Scientist: What is the target?

Colleague: An archaeal Rieske protein, or possibly one domain of it, from a family that carries a 2Fe-2S cluster.

Scientist: And the site, for the nanobody we are considering?

Colleague: It is a patch of strands and loops, with a little helix. The structures and binding effects we discuss are all computed predictions, and none is an experimental finding.

Scientist: The target sequence is: MTKIFLANYEEIPENGIKKIDFGGRPSIIIKYKGRIFAYIDVCTHLGGPLNLDNDVLRCEWHDSTFDVITGKAKSGPAPKDSKLIRLPVIIEEGKIYYVYEE

The starting nanobody is: DVQLVESGGGSVQAGGSLRLSCAASGKTFSIYVMGWFRQAPGKEREGVAAGSTSGRFTYYADSVKGRFTVSLDNAENTVYLQMNSLKPEDTALYYCAALGDDTIYATDSRFYDYWGQGTQVTVSS

Backbone model:
């Protein structure tokens, strides 16, 4: 398993979002109810960026919404069964790492 | 609700092996991560190993890498910890933990939703 550092857990505020660049791909890290969720920052409609709007991720271009926990589309023009690309992460000693199998 | 029951703890000599089991029951379809923590007397509880129920990702503490293997049997809703080449410093109360989230919290026990009662592992020199 390979680890790539993304952010410190404590730098992300509760109900907050951090925009990062992951390997040249825009990505987001969300802290929601104390838990970390990471996604590629690309709406499933036309690729627009996402922001946290209370309890959903909302696309800035056409207002598609996605469930924070699952990444599944909830409303708007995004395809009904579509899902954001989840980044698999591990939190170790207060640090958030992207992980992948070698 | 999910309930976790550990088994397989015991006493062994240094260099020996033990296999811990943790059976999950209840709403087990909601579990995405299962793992093992341990706590020695006078020490903080620490993460030992964890894996996603998909089998795609595993975590091991540096102190156990190459000696311990976590595995999951989704048909039996059971996570195992195979512990080889045991050392006296592995002596601890081992806890099974489970999480309804696909993020692995390797070192922070606060984020795990479900816990077993613990099983003692004692390694004598």
């Amino acid at each position: 398993m390979t680890k790539i550092f993304l952010a410190n857990y404590e730098e992300i505020p509760e109900n907050g979002i951090k925009k990062i660049d992951f390997g040249g791909r825009p990505s987001i890290i969300i802290k929601y109810k104390g838990r970390i969720f990471a996604y590629i920052d690309v709406c499933t409609h036309l690729g627009g960026p996402l922001n946290l709007d209370n309890d959903v991720l909302r696309c800035e271009w056409h207002d598609s919404t996605f469930d924070v926990i699952t990444g599944k589309a909830k409303s708007g023009p995004a395809p009904k069964d579509s899902k954001l690309i989840r980044l698999p992460v591990i939190i170790e000693e207060g640090k958030i790492y992207y992980v992948y199998e070698e | 609700d999910v309930q976790l029951v550990e088994s397989g703890g015991g006493s062994v000599q240094a260099g020996g092996s033990l296999r811990l089991s943790c059976a999950a029951s209840g709403k087990t379809f909601s579990i995405y991560v299962m793992g093992w923590f341990r706590q020695a007397p006078g020490k903080e509880r620490e993460g030992v190993a964890a894996g996603s129920t998909s089998g795609r990702f595993t975590y091991y503490a540096d102190s156990v890498k190459g000696r311990f293997t976590v595995s999951l049997d989704n048909a039996e809703n059971t996570v195992y910890l195979q512990m080889n080449s045991l050392k006296p410093e592995d002596t601890a109360l081992y806890y099974c933990a489970a999480l309804g989230d696909d993020t692995i919290y390797a070192t922070d026990s606060r984020f795990y939703d479900y816990w077993g009662q613990g099983t003692q592992v004692t390694v004598s020199s």

Numbering runs sequentially along each chain, without an antibody scheme. Explain what Asp101Trp, in the binder's CDR3, does to binding.

Colleague: The starting design has no reliable pose, so Asp101 has no assignable partner. The mutation is predicted to impair binding. It trades a small acid for a bulky aromatic ring, but the pose stays too uncertain to show why that hurts.

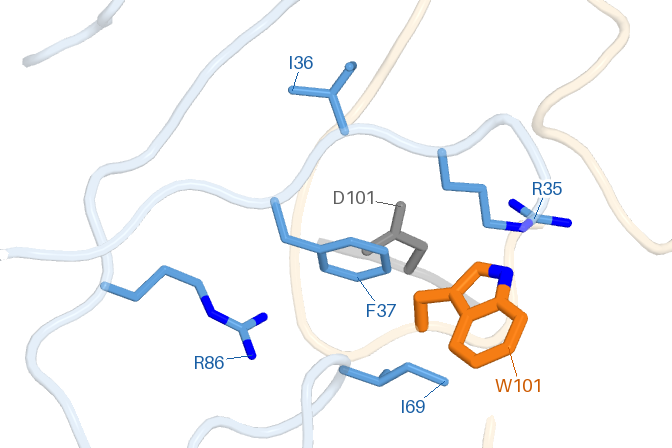
Asp101Trp near target Arg35, Phe37 and Arg86, with the old side chain gray, the new one orange and target residues blue. Only one of the repeated predictions is pictured each time, with dashes for its possible hydrogen bonds; a bond that most other predictions lack is treated as absent in the text.

Scientist: Is Thr107Ser + Asp113Ala, both in CDR3, likely to strengthen binding?

Colleague: Neither original residue has dependable contacts. The pair is predicted to weaken binding. A methyl group and a negative charge go together, and the still unsettled pose cannot tell us which matters.

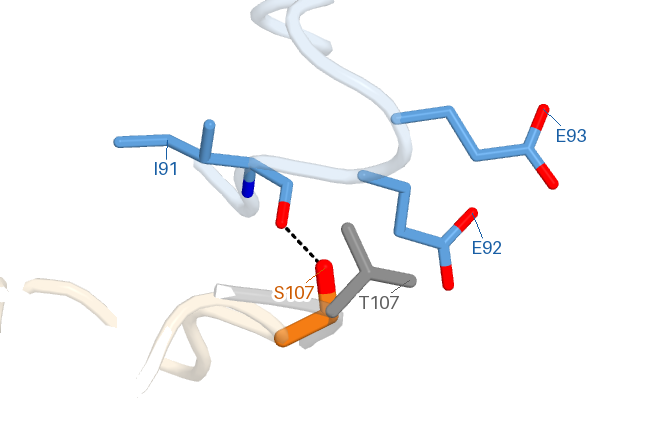
Thr107Ser beside target Ile91, Glu92 and Glu93.

Scientist: Does Thr58Gly + Thr103His reduce binding?

Colleague: These threonines, in CDR2 and CDR3 respectively, have no known partners in the starting design. Yes, predicted binding drops. Glycine adds flexibility and histidine adds bulk, but no trustworthy interface emerges to implicate either.

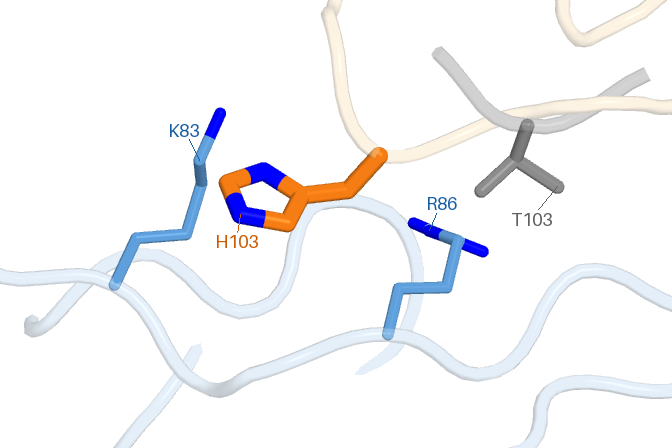
Thr103His near target Lys83 and Arg86, with the old binder laid onto the new pose.

Scientist: Is Tyr59Val, in CDR2, a gain-of-affinity mutation?

Colleague: Where Tyr59 meets the target is uncertain at this stage. No, predicted affinity falls. Valine cannot be placed reliably either, though losing the ring's reach and its hydroxyl is a possible cost.

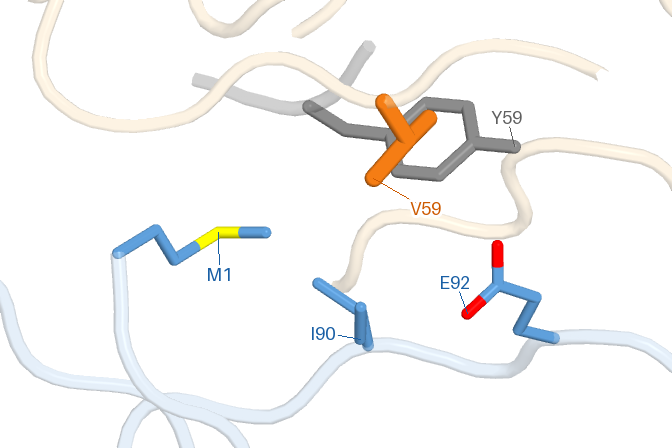
Tyr59Val near target Met1, Ile90 and Glu92.

Scientist: Does the CDR3 variant Ala106Ile + Phe111Leu hold on more tightly?

Colleague: The contacts of both old residues are unresolved. Seemingly not; its modelled grip loosens. One side chain grows and the other loses its ring, with no clear pose to separate their effects.

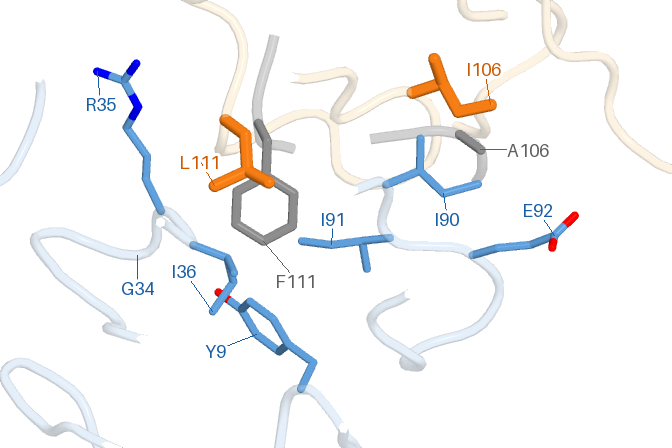
Ala106Ile + Phe111Leu with target Tyr9, Arg35, Ile91 and Glu92.

Scientist: Quick sanity check on Phe111Leu + Asp113Ala: gain, loss, or wash?

Colleague: Again we begin without firm contacts for these CDR3 residues. It is a predicted loss, and the pose remains doubtful. Each mutation has now appeared in two unfavorable pairs, but neither has been tested alone.

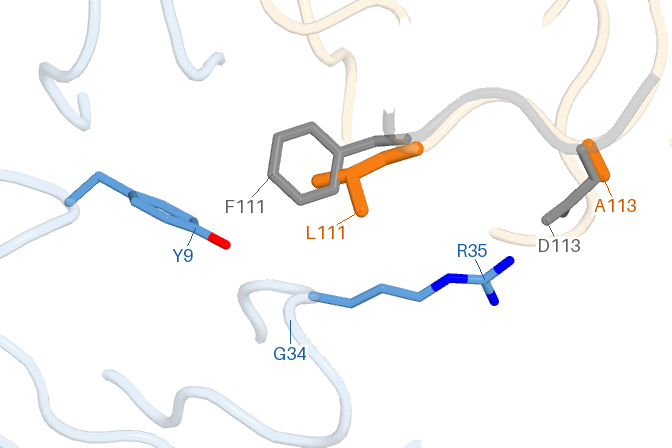
Phe111Leu + Asp113Ala near target Tyr9, Gly34 and Arg35.

Scientist: Explain what Leu99Phe + Asp101Gly does to binding.

Colleague: Both sit early in CDR3, with no established partners. Together they impair binding in the model. An added ring or a floppier backbone could disturb the loop, but there are no reliable contacts to check that against.

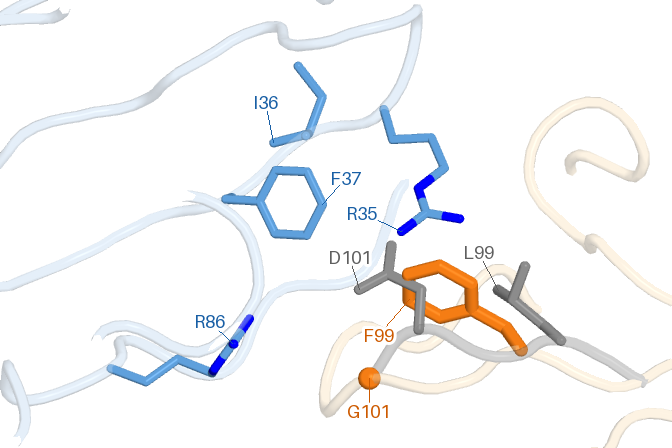
Leu99Phe + Asp101Gly with target Arg35, Phe37 and Arg86.

Scientist: Is Phe57Asp + Ala106Ile likely to strengthen binding?

Colleague: Neither Phe57 in CDR2 nor Ala106 in CDR3 can be placed against the target. No, the prediction is weaker binding. Swapping a ring for a charge while enlarging the alanine leaves the pose unresolved, and either could be responsible.

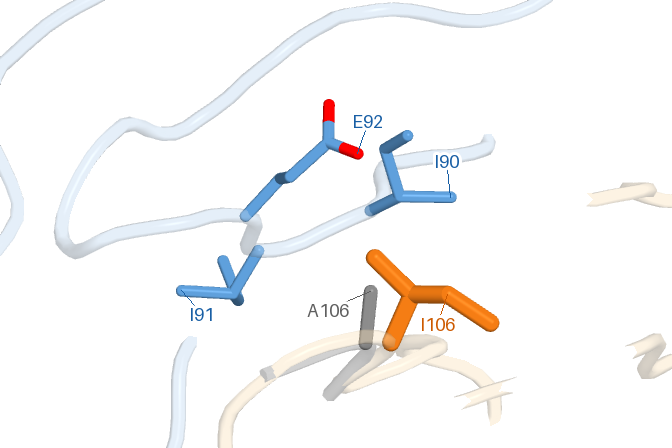
Ala106Ile beside target Ile90, Ile91 and Glu92.

Scientist: Does Asp101Ser on its own reduce binding?

Colleague: This is the same unplaced CDR3 aspartate. No, predicted binding roughly holds, still without a convincing pose. In this background, a small polar residue seems better tolerated than tryptophan. The starting design remains the running best.

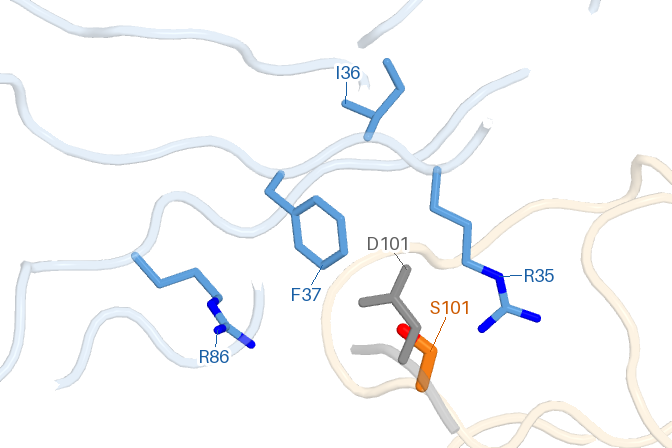
Asp101Ser near target Arg35, Phe37 and Arg86.

Scientist: Is Phe57Ala a gain-of-affinity mutation?

Colleague: It removes that CDR2 ring, whose contacts are unknown. Yes, predicted affinity improves greatly, and this becomes the running best. A credible pose appears, with Ala57 just grazing target Met1, Ile90 and Val99. Such light contact suggests that the benefit comes from removing an obstruction. Aspartate also removed the ring, but it brought a charge and a second mutation.

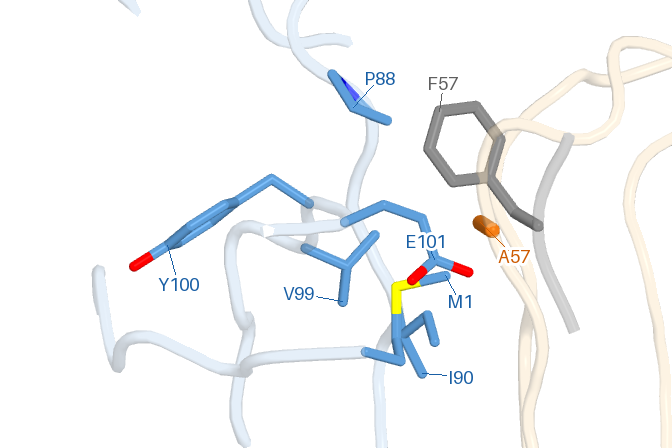
Phe57Ala with target Met1, Pro88, Ile90 and Val99.

Scientist: With Ala57 carried forward, does the Asp108Ser variant hold on more tightly?

Colleague: Asp108, in CDR3, makes no lasting contact with the target. Seemingly not; its predicted grip stays similar. Serine makes none either, which fits a position that contributes little to the interface. We keep the aspartate.

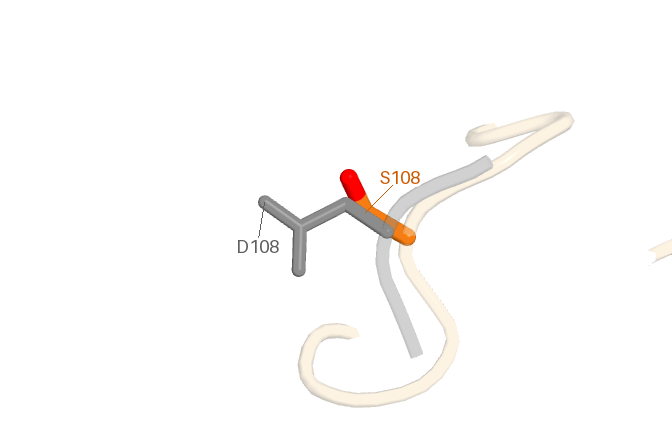
Asp108Ser, with no target residue close enough to draw.

Scientist: Arg56Lys, in CDR2: gain, loss, or wash?

Colleague: Arg56 rests against target Pro88. The model calls it a loss. Lysine gives up that packing and only brushes target Val99 and Tyr100. Since the charge is conserved, arginine's flat guanidinium group probably offers something beyond being positive.

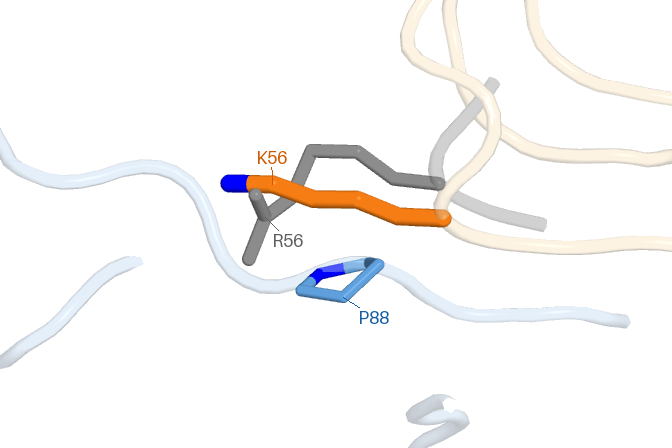
Arg56Lys beside target Pro88.

Scientist: Explain what Asp102Glu, in CDR3, does to binding.

Colleague: Asp102 lightly touches target Arg86 and Val89. The mutation greatly enhances predicted binding and joins Ala57 in the running best. Glutamate keeps the charge and reaches one carbon farther, yet it only skims Arg86. Those contacts do not explain so large a gain.

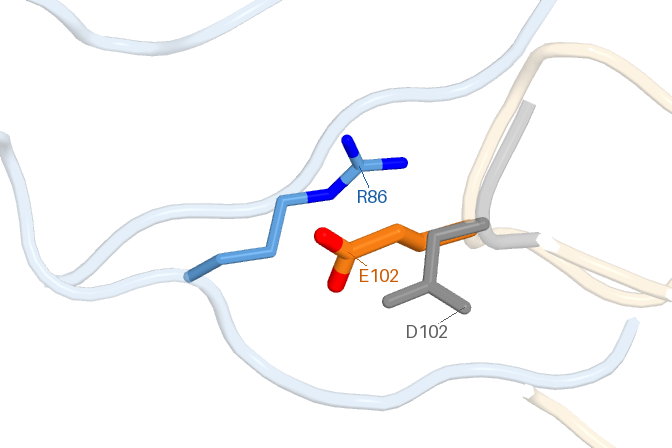
Asp102Glu beside target Arg86.

Scientist: Is Tyr105Gly + Phe111Leu, both in CDR3, likely to strengthen binding?

Colleague: Tyr105 lies against target Arg35 and Ile91 and hydrogen-bonds to the backbone of Ile36. Phe111 packs against target Tyr9 and Arg35, and its backbone hydrogen-bonds to that arginine. No, predicted binding becomes far weaker, and the pose is no longer reliable. Aromatic faces stack well on arginine, so removing both rings around Arg35 plausibly dismantles an anchor, though their shares cannot be separated.

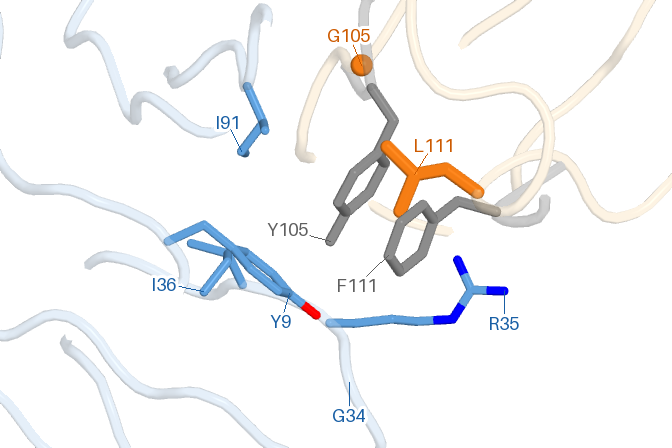
Tyr105Gly + Phe111Leu near target Tyr9, Arg35, Ile36 and Ile91, with the variant laid onto the earlier design's pose.

Scientist: Does Ala57Val reduce binding?

Colleague: In the running best, this CDR2 alanine sits lightly against target Met1, Pro88 and Val99. Yes, binding is predicted to fall, even though valine packs more fully against Pro88, Ile90 and Val99. Taken with the phenylalanine result, this suggests that space is tight and that extra bulk keeps the rest of the binder from seating well.

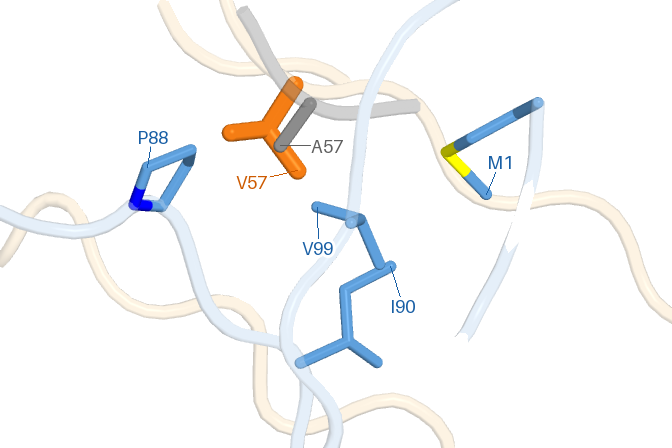
Ala57Val among target Met1, Pro88, Ile90 and Val99.

Scientist: Is Ser109Pro + Tyr112Trp a gain-of-affinity change?

Colleague: Neither CDR3 residue consistently touches the target. Yes, predicted affinity improves, and both mutations enter the running best. The new residues also stay off the target, but packing against target Glu92 passes from binder Ala106 to Thr107. The effect may be indirect, with proline restricting the backbone or tryptophan bracing the loop. Neither can be credited alone.

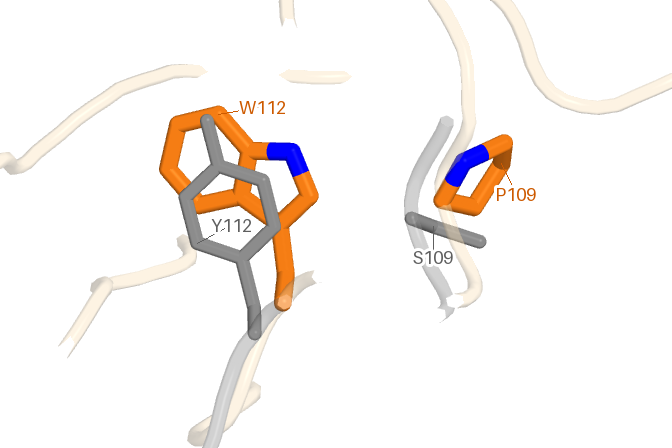
Ser109Pro + Tyr112Trp, with no target residue near enough to draw.

Scientist: Does the Tyr105Trp variant hold on more tightly?

Colleague: The CDR3 tyrosine still packs against target Arg35 and Ile91 and bonds to the Ile36 backbone. Seemingly not; the computed grip loosens. Tryptophan contacts all three plus Tyr9, but loses the hydrogen bond. Binder Phe111 leaves target Tyr9 for Gly34, while binder Asp101 and Glu102 gain packing on target Phe37 and Arg86, respectively. The larger ring probably crowds its neighbor, and the added contacts apparently cannot compensate.

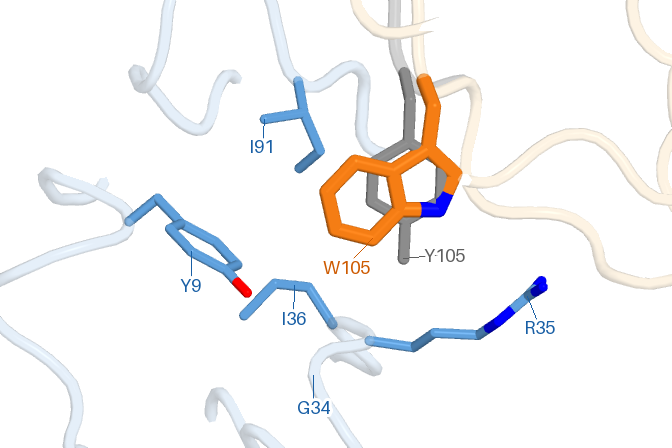
Tyr105Trp with target Tyr9, Arg35, Ile36 and Ile91.

Scientist: And Tyr105Glu: gain, loss, or wash?

Colleague: It starts from the same tyrosine, with its ring packing and its bond to the target backbone. This is a large predicted loss, with no dependable pose left. An acid might seem a good partner for target Arg35, but it cannot supply a broad surface against Ile91 or donate a hydrogen bond when charged. Tyrosine's combination of ring and hydroxyl appears to be what fits.

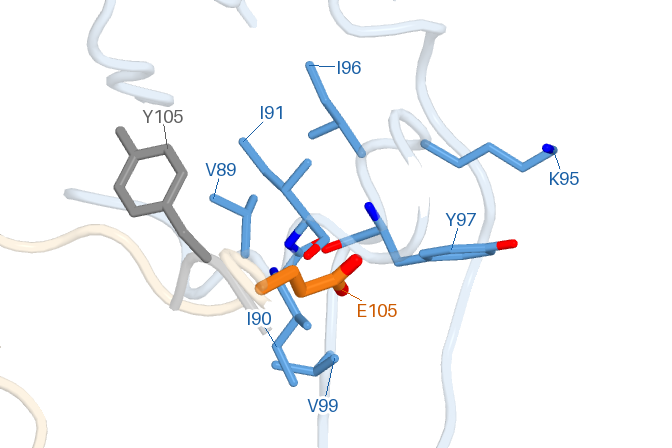
Tyr105Glu near target Val89, Ile90 and Ile91, with the variant laid onto the earlier design's pose.

Scientist: Explain what Arg56Phe does to binding.

Colleague: By now this CDR2 arginine both packs against target Pro88 and hydrogen-bonds to the backbone of Arg86. The mutation impairs predicted binding. Phenylalanine loses both contacts and merely grazes target Met1, although binder Asp101 gains a salt bridge with target Arg35. Lysine offers the charge and phenylalanine a flat face, but this spot seems to suit a side chain that has both.

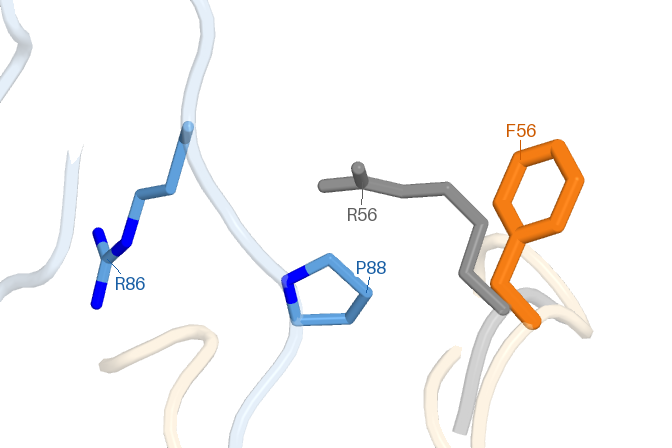
Arg56Phe beside target Arg86 and Pro88.

Scientist: Which design comes out best overall?

Colleague: The one carrying Phe57Ala + Asp102Glu + Ser109Pro + Tyr112Trp. It is predicted to bind far better than the start, and its modelled interface is well defined. Its sequence is: DVQLVESGGGSVQAGGSLRLSCAASGKTFSIYVMGWFRQAPGKEREGVAAGSTSGRATYYADSVKGRFTVSLDNAENTVYLQMNSLKPEDTALYYCAALGDETIYATDPRFWDYWGQGTQVTVSS

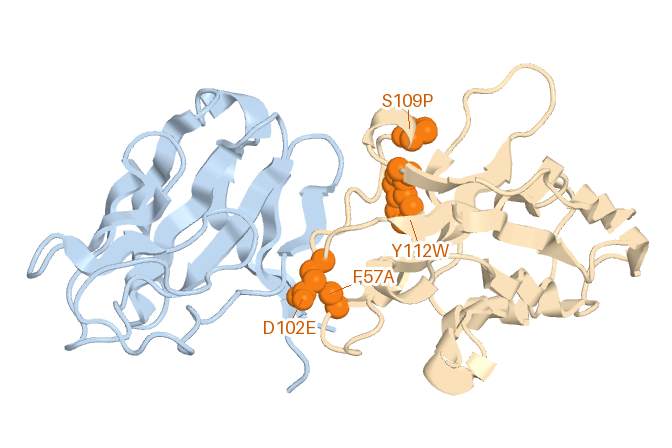
The final complex, with the target pale blue, the binder pale orange and the side chains that differ from the start as orange spheres.

Scientist: So what does this target want from a binder?

Colleague: The predictions favor a CDR3 that lies along the target's strand from Val89 to Glu92. Binder Ile104 forms backbone-to-backbone hydrogen bonds with Val89 and Ile91 and packs against Ile90, and Ala106 adds another backbone bond to Ile91. Two small binder threonines flank them. Thr103 packs on Val89 and Ile91 and hydrogen-bonds to Arg86 and the Ile36 backbone, while Thr107 rests on Glu92 and Glu93 and bonds to the latter's backbone.

Around target Arg35, the models favor binder tyrosine at 105 and phenylalanine at 111. Binder acids meet the target's arginines, with Asp113 forming a salt bridge to Arg35 and Asp101 to Arg86. In CDR2 they favor arginine at 56 against target Pro88, a small alanine at 57, and tyrosine at 59 against target Ile90 and Glu92. Of these side chains, only those at 56, 57 and 105 are tested singly within a reliable pose. Glu102 and the Pro109 and Trp112 pair are also favored, for reasons the contacts leave open.

Scientist: And what should a design avoid?

Colleague: The predictions argue against bulk at binder position 57, lysine or phenylalanine at 56, and a larger ring or an acid at 105. Like charges also remain close in the framework, with binder Asp62 near target Glu92 and binder Lys65 near target Lys3, though no round mutates either. Above all, they favor fit over added contact, since Val57 and Trp105 both pack against more of the target and both are predicted to bind less well.